Designing a minibinder for a YhcG N-terminal domain-containing protein

The target was a bacterial YhcG N-terminal domain-containing protein.

Target sequence: MAKKSINILDKDYTRWVKELSTRYRKSQIKAAVKVNSEMLRYYWELGRDIVTKQAESKWGSGFMKNLSRDLKAQISSATCFSPTNILYMKNFYRPI

Starting binder: SEKELLEKAEKDFDEKYKNSDELPSFKIIVDFLKENPKYSSLYDIFKEKYGDLADEVLKEFDKVFEEIIKERPGLTNKQKRRIKFIFLSLMLFN

Backbone model:
Amino acid sequence: MAKKSINILDKDYTRWVKELSTRYRKSQIKAAVKVNSEMLRYYWELGRDIVTKQAESKWGSGFMKNLSRDLKAQISSATCFSPTNILYMKNFYRPI
Amino acid sequence: SEKELLEKAEKDFDEKYKNSDELPSFKIIVDFLKENPKYSSLYDIFKEKYGDLADEVLKEFDKVFEEIIKERPGLTNKQKRRIKFIFLSLMLFN
Repeated sequence: MAKKSINILDKDYTRWVKELSTRYRKSQIKAAVKVNSEMLRYYWELGRDIVTKQAESKWGSGFMKNLSRDLKAQISSATCFSPTNILYMKNFYRPI
Repeated sequence: SEKELLEKAEKDFDEKYKNSDELPSFKIIVDFLKENPKYSSLYDIFKEKYGDLADEVLKEFDKVFEEIIKERPGLTNKQKRRIKFIFLSLMLFN
């Protein structure tokens, strides 16, 4: 019996391949979570800066729109700097 | 929009858990989305992004949340829930 195709379908081999696949996916998720965590720290810090600098009082009621415009101009590939998202970052640090 | 839907989910979640004195984990929040037909599309977005490893991701989200809020002592559980929903919005839609 024992054809080589049967050995490839061995339960130990099949389990090991599944184990390797699971380990790879876990590694990918941990890497993605780490990248996302650094971005969340950035969002939190931006929100903290808006509050602690009293930016809206200091620079006026148009501050959010102006910051959005200026950040997009400096980082043209970024999609996270809409005025609504910047407001979310402020509220991330200081929830209403 | 999905952001507006998540804000509505937060309001319903707060009403359901208004008498709870414990901070819900991200798993509890995401299970609420999964089990409520009005919000299952938000769960679908989460599931599409994280797949079979969703439970591990939710544990990591809770760890990151705890690290981030360390600089803000004195937050109420209501404020922490708000932060968790903003956390989800930023993770799912950015």

All structures and binding effects described here were computed, not measured.

The first trial made the replacement F87L in binder helix 5, where the phenylalanine rested against the target's L40 and F92. Binding was predicted to weaken. No reliable bound arrangement emerged, so contacts could not explain the result, and the starting design remained the running best.

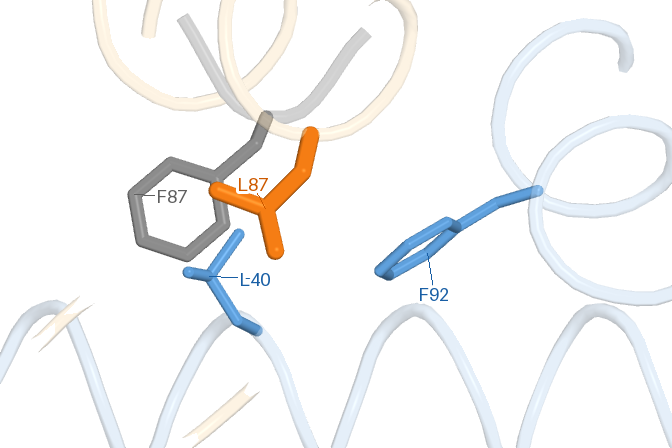
F87L beside target L40 and F92, with the old side chain gray, the new one orange and target residues blue. Here and below, any dashes link polar atoms that lie close in one sampled model; some don't hold up in repeat predictions, and the text doesn't count them.

Trial 2 combined M91Q and N94R. The methionine lay against target N36 and L40, while the asparagine touched target C80 and hydrogen-bonded to N85. Predicted binding was essentially unchanged, and neither replacement was kept. The glutamine added a hydrogen bond to N36 but the arginine only grazed N85, so gain and loss may have cancelled.

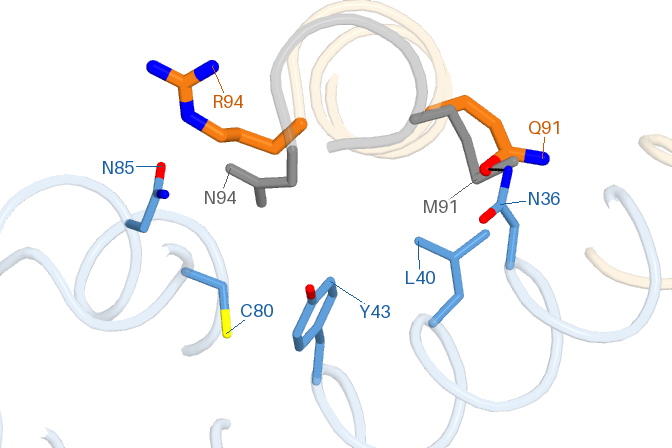
M91Q and N94R among target N36, L40, Y43, C80 and N85.

In trial 3, E60I replaced a helix 4 glutamate that just brushed target V33. This was predicted to strengthen binding greatly and became the running best. The isoleucine settled against V33, as did binder Y50, although binder E56 lost its salt bridge to target K26. Covering an exposed valine with a hydrocarbon side chain was probably more favorable than holding a charge beside it.

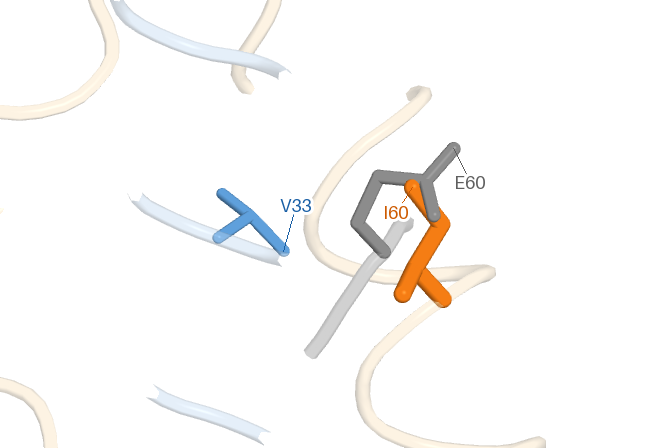
E60I next to target V33.

Trial 4 tested F87L with I60 in place, again altering the contact with target L40 and F92. Predicted binding weakened sharply. The model gave no dependable complex to interpret.

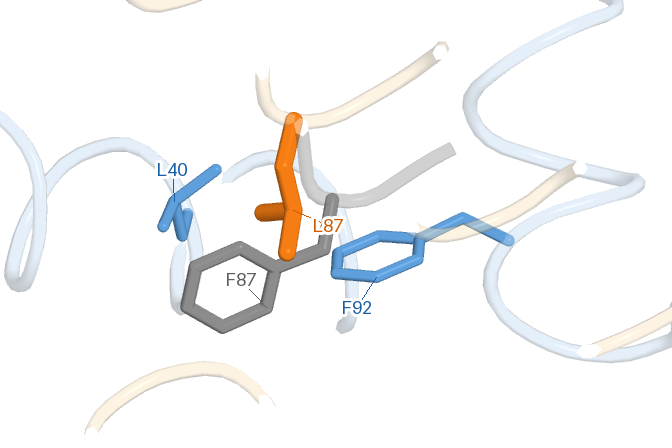
F87L with target L40 and F92.

Trial 5 paired L53N, in helix 4, with S89A, in helix 5. The leucine touched target K26, I29 and K30, and the serine touched target Y88. The pair was predicted to weaken binding. Alanine still reached Y88, but asparagine retained only I29, suggesting a cost from lost nonpolar contact with the lysine stems.

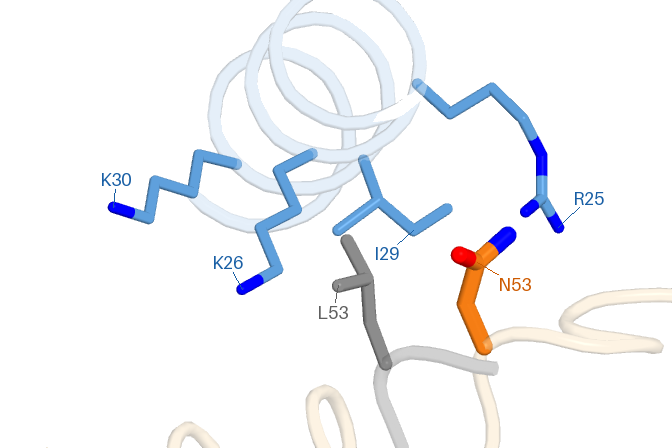
L53N near target R25, K26, I29 and K30.

Y50W and F87Y came together in trial 6. The helix 3 tyrosine sat against target V33, and the phenylalanine against target L40 and F92. Modelled binding weakened. The tryptophan only skimmed target I29, V33 and N36, while the new tyrosine kept both partners. Either a poorly seated indole or a hydroxyl in nonpolar surroundings could have been responsible.

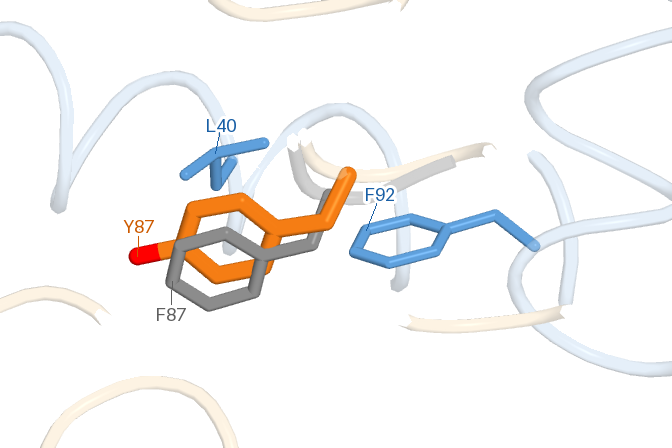
F87Y against target L40 and F92.

Trial 7 made I83R in helix 5, where the isoleucine contacted target W44, F92 and P95. The prediction was for weaker binding. Arginine hydrogen-bonded to the backbone of target F92 and R94, but no longer rested on W44 or P95, and binder Q79 and R82 also lost P95. The long, charged side chain may have disturbed the local fit.

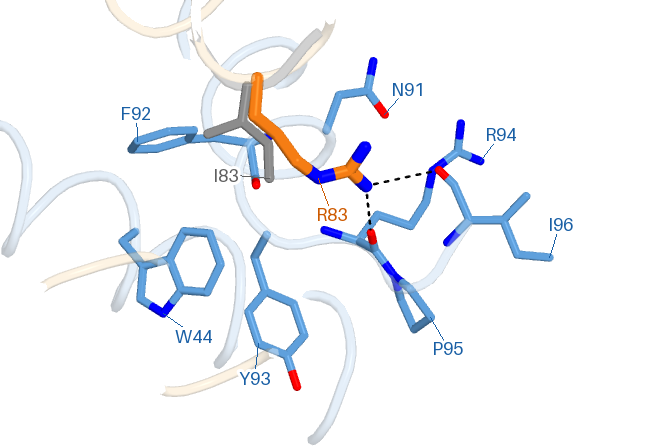
I83R near target W44, F92, R94 and P95.

Trial 8 combined E7G, at a helix 1 glutamate hydrogen-bonded to target Y88, with I68V, at a helix 4 isoleucine touching target L40, W44 and F92. Together they were predicted to weaken binding. Glycine made no lasting contact and valine reached only W44. Both losses plausibly mattered, and glycine also tends to destabilize helices.

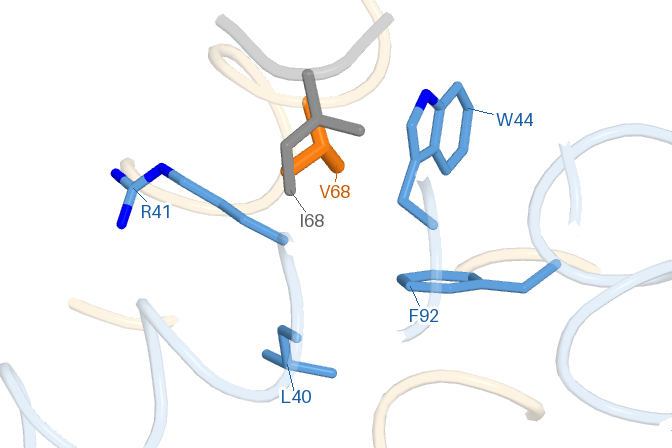
I68V among target L40, R41, W44 and F92.

In trial 9, V57H and E71L altered helix 4. The valine touched target V33; the glutamate lay against target W44, hydrogen-bonded to it and formed a salt bridge with R48. A large weakening of binding was predicted. Histidine stayed on V33, though binder Y50 lost that contact, and leucine hardly reached W44. Losing the glutamate's polar bonds was a likely cause, but was not tested alone.

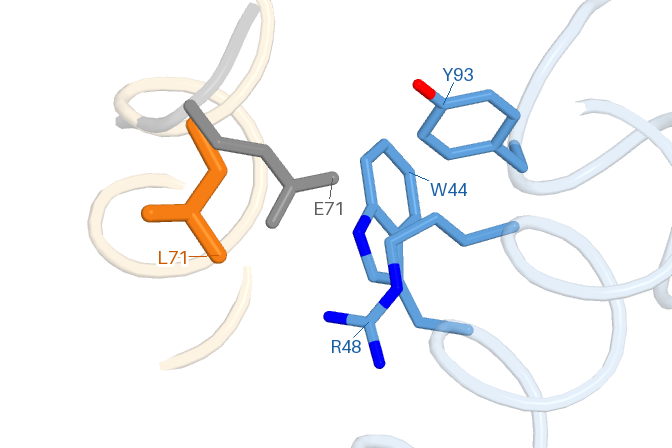
E71L beside target W44, R48 and Y93.

Trial 10 brought K3E and L90I. The helix 1 lysine hydrogen-bonded to target N85, and the helix 5 leucine contacted target L40, Y43 and F92. Binding was predicted to weaken. Isoleucine kept those partners and added target Y88, but the glutamate lost hold of the target, and binder E7 lost its bond to Y88. Helix 1 may have been loosened from the interface.

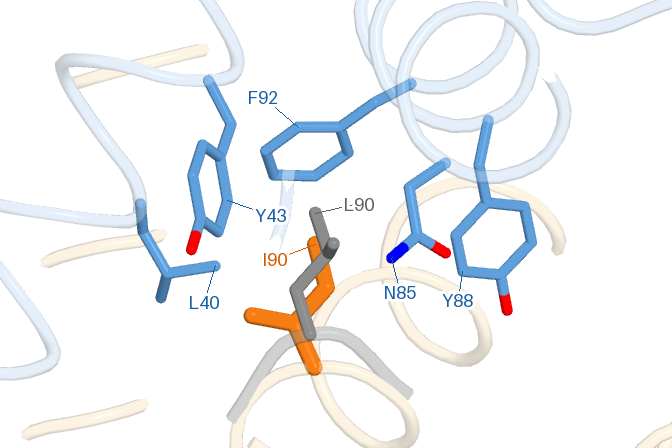
L90I among target L40, Y43, N85, Y88 and F92.

Trial 11 made E67D and R82F, at a glutamate salt-bridged to target R41 and an arginine resting on target P95. Predicted binding stayed about level, and the running best stood. The shorter aspartate lost the bridge, while phenylalanine met target N91 and F92. The binder also shifted, with its D52 pairing with target R25, so new contacts perhaps offset the losses.

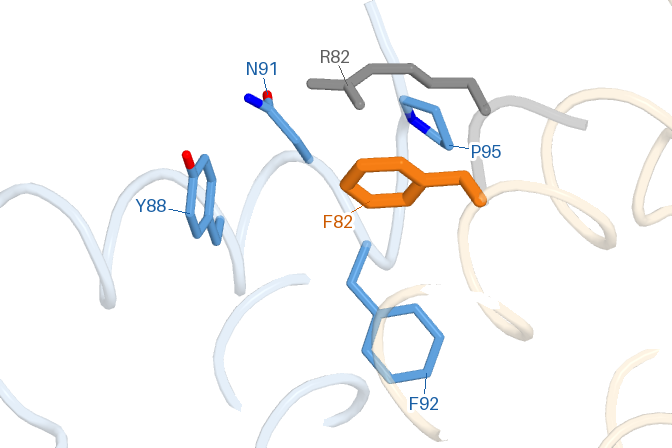
R82F near target Y88, N91, F92 and P95.

Trial 12 joined K47I, at a helix 3 lysine without a stable target partner, to F87L, at the contact with target L40 and F92. This was predicted to weaken binding severely. The binder could not be placed reliably, leaving the cause unresolved.

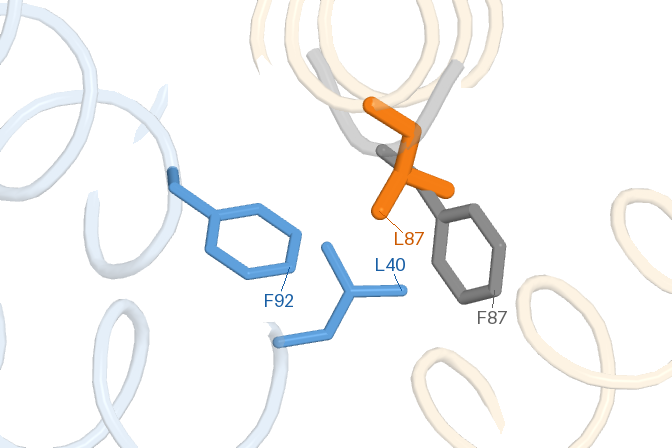
F87L alongside target L40 and F92.

E7Y and E56L followed in trial 13. E7 hydrogen-bonded to target Y88, and E56 grazed target K30. Modelled binding became weaker. Leucine made firmer contact with K30, but tyrosine found no steady partner. As with E7G, losing the Y88 bond may have contributed, though neither trial isolated it.

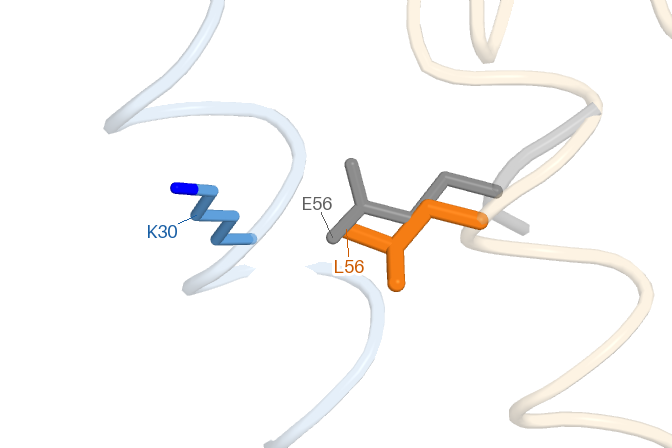
E56L next to target K30.

Trial 14 made I86V alone, shortening a helix 5 residue that touched target Y88, N91 and F92. It was predicted to weaken binding. Valine kept the aromatic partners but lost N91, suggesting that this site needed at least isoleucine's reach.

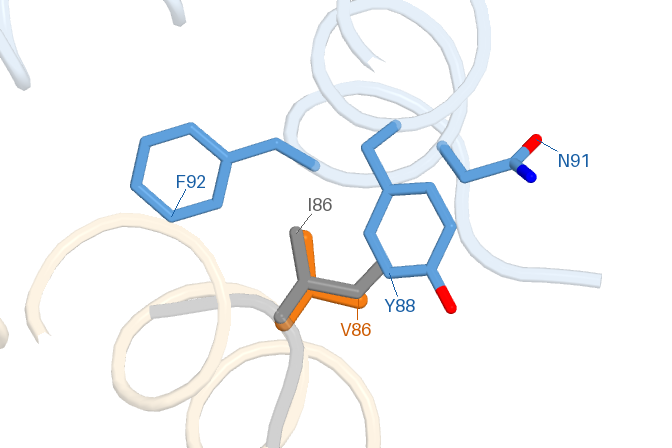
I86V with target Y88, N91 and F92.

Trial 15 combined K3R and I83S. The lysine hydrogen-bonded to target N85, and the isoleucine contacted target W44, F92 and P95. The pair was predicted to strengthen binding and joined I60 in the running best. Arginine kept the N85 bond and also lay against target Y88. Serine hydrogen-bonded to the F92 backbone, while binder L75 and Q79 made new contacts with P95. A small side chain may have offered that backbone bond without the crowding inferred for R83, but the credit could not be divided between the replacements.

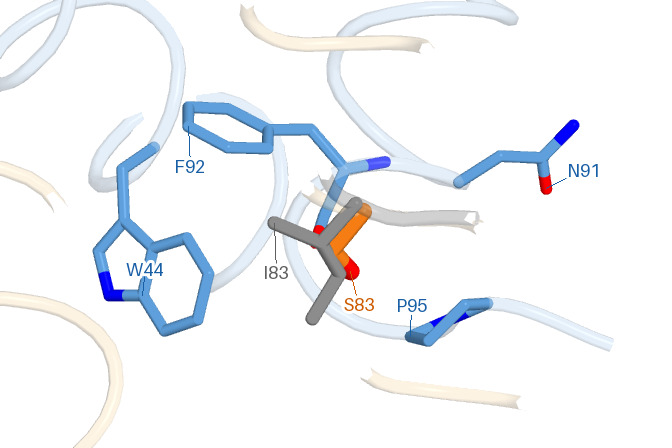
I83S near target W44, N91, F92 and P95.

Trial 16 made F87L in this background, where the phenylalanine still touched target L40 and F92. Binding was predicted to strengthen, and the design became the running best. Leucine held both partners, while binder R3 reached target T84, binder Y50 hydrogen-bonded to target N36 and binder I60 met target S37. The same replacement had fared badly before. Position 83 lies a helical turn away, so serine there may have let the helix settle differently around leucine, though the contacts did not establish this.

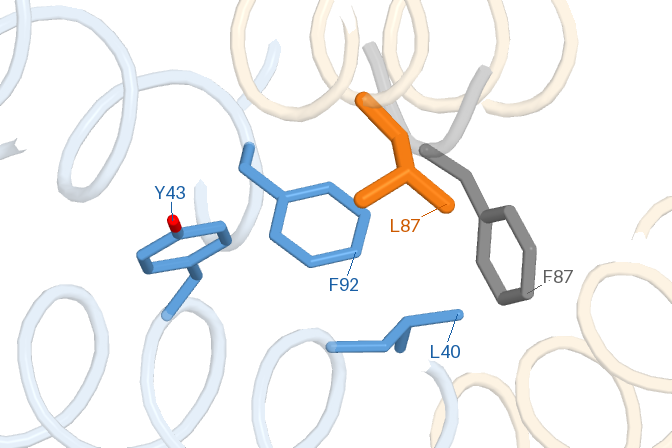
F87L among target L40, Y43 and F92.

Trial 17 made R3V and R72S. R3 touched target T84 and hydrogen-bonded to N85; R72, in a loop, lay against target W44 and Y93 and bonded to the Y93 backbone. Predicted binding weakened greatly. Valine contacted target Y88 instead, serine scarcely reached either aromatic ring, and binder E71 lost its hydrogen bond to W44. Unravelling of the contacts around W44 seemed the likelier cause.

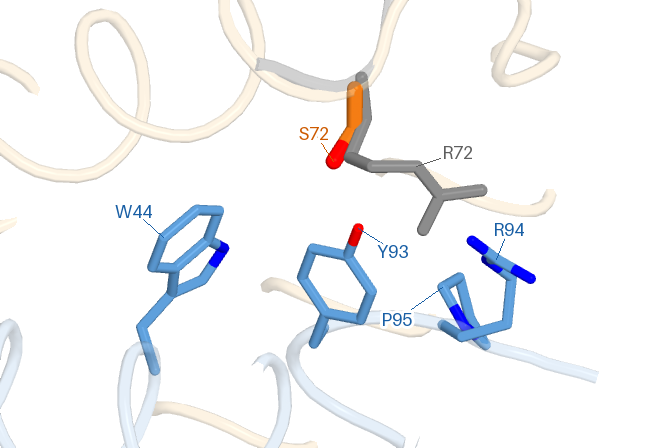
R72S near target W44, Y93, R94 and P95.

Trial 18 paired R3I, at the contact with target T84 and N85, with Q79L, at a helix 5 glutamine touching target P95. Little change in binding was predicted, and neither was kept. Isoleucine rested on target Y88, and leucine reached both P95 and I96. R3 thus appeared replaceable in this pairing, which pointed further toward R72S in the previous trial.

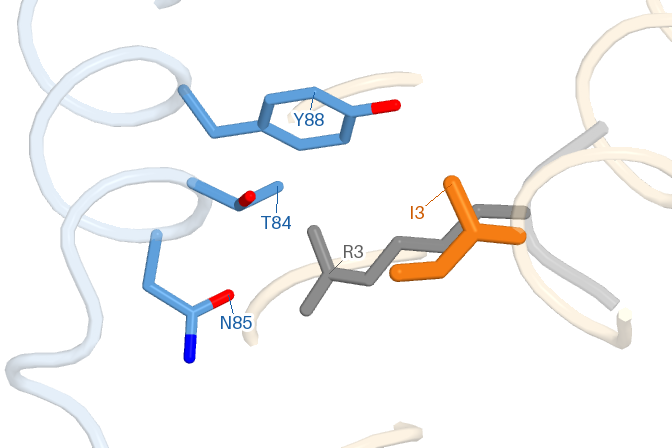
R3I beside target T84, N85 and Y88.

Trial 19 made I86F at the isoleucine contacting target Y88, N91 and F92. Modelled binding was about the same, and the running best was retained. Phenylalanine kept the same partners, so the site seemed to tolerate extra bulk without rewarding it.

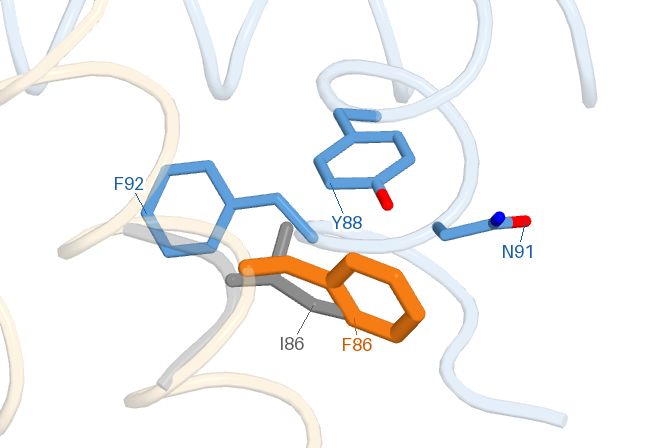
I86F against target Y88, N91 and F92.

The overall best was the design from trial 16, carrying K3R, E60I, I83S and F87L. It had a confidently modelled interface and was predicted to bind far more strongly than the start.

Final binder: SERELLEKAEKDFDEKYKNSDELPSFKIIVDFLKENPKYSSLYDIFKEKYGDLADEVLKIFDKVFEEIIKERPGLTNKQKRRSKFILLSLMLFN

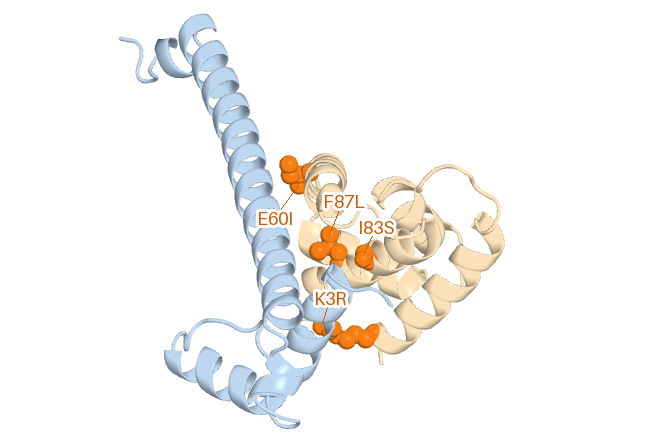
The final complex, with the target pale blue, the binder pale orange and side chains that differ from the start as orange spheres.

Against this target, the predictions favored nonpolar side chains from binder helices 4 and 5 covering target V33, L40, Y43, W44, Y88 and F92. The clearest gain came from isoleucine at binder position 60, over V33. Position 86 needed isoleucine's size or more, and the best design retained L53, I68 and L90. Leucine at 87 was favored only alongside R3 and S83, so a replacement that fares badly can be worth retesting after its neighbors change.

Around that core, the predictions favored specific polar partners: binder E71 for target W44 and R48, binder R72 along W44 and Y93, binder E7 for Y88, binder R3 for N85, and a small serine at 83 for the F92 backbone. Most of this evidence came from paired replacements and is less certain. The predictions argued against arginine at 83, valine at 86 and, more tentatively, glutamate at 3, shortening the nonpolar residues at 53 and 68, or giving up the charged side chains at 71 and 72.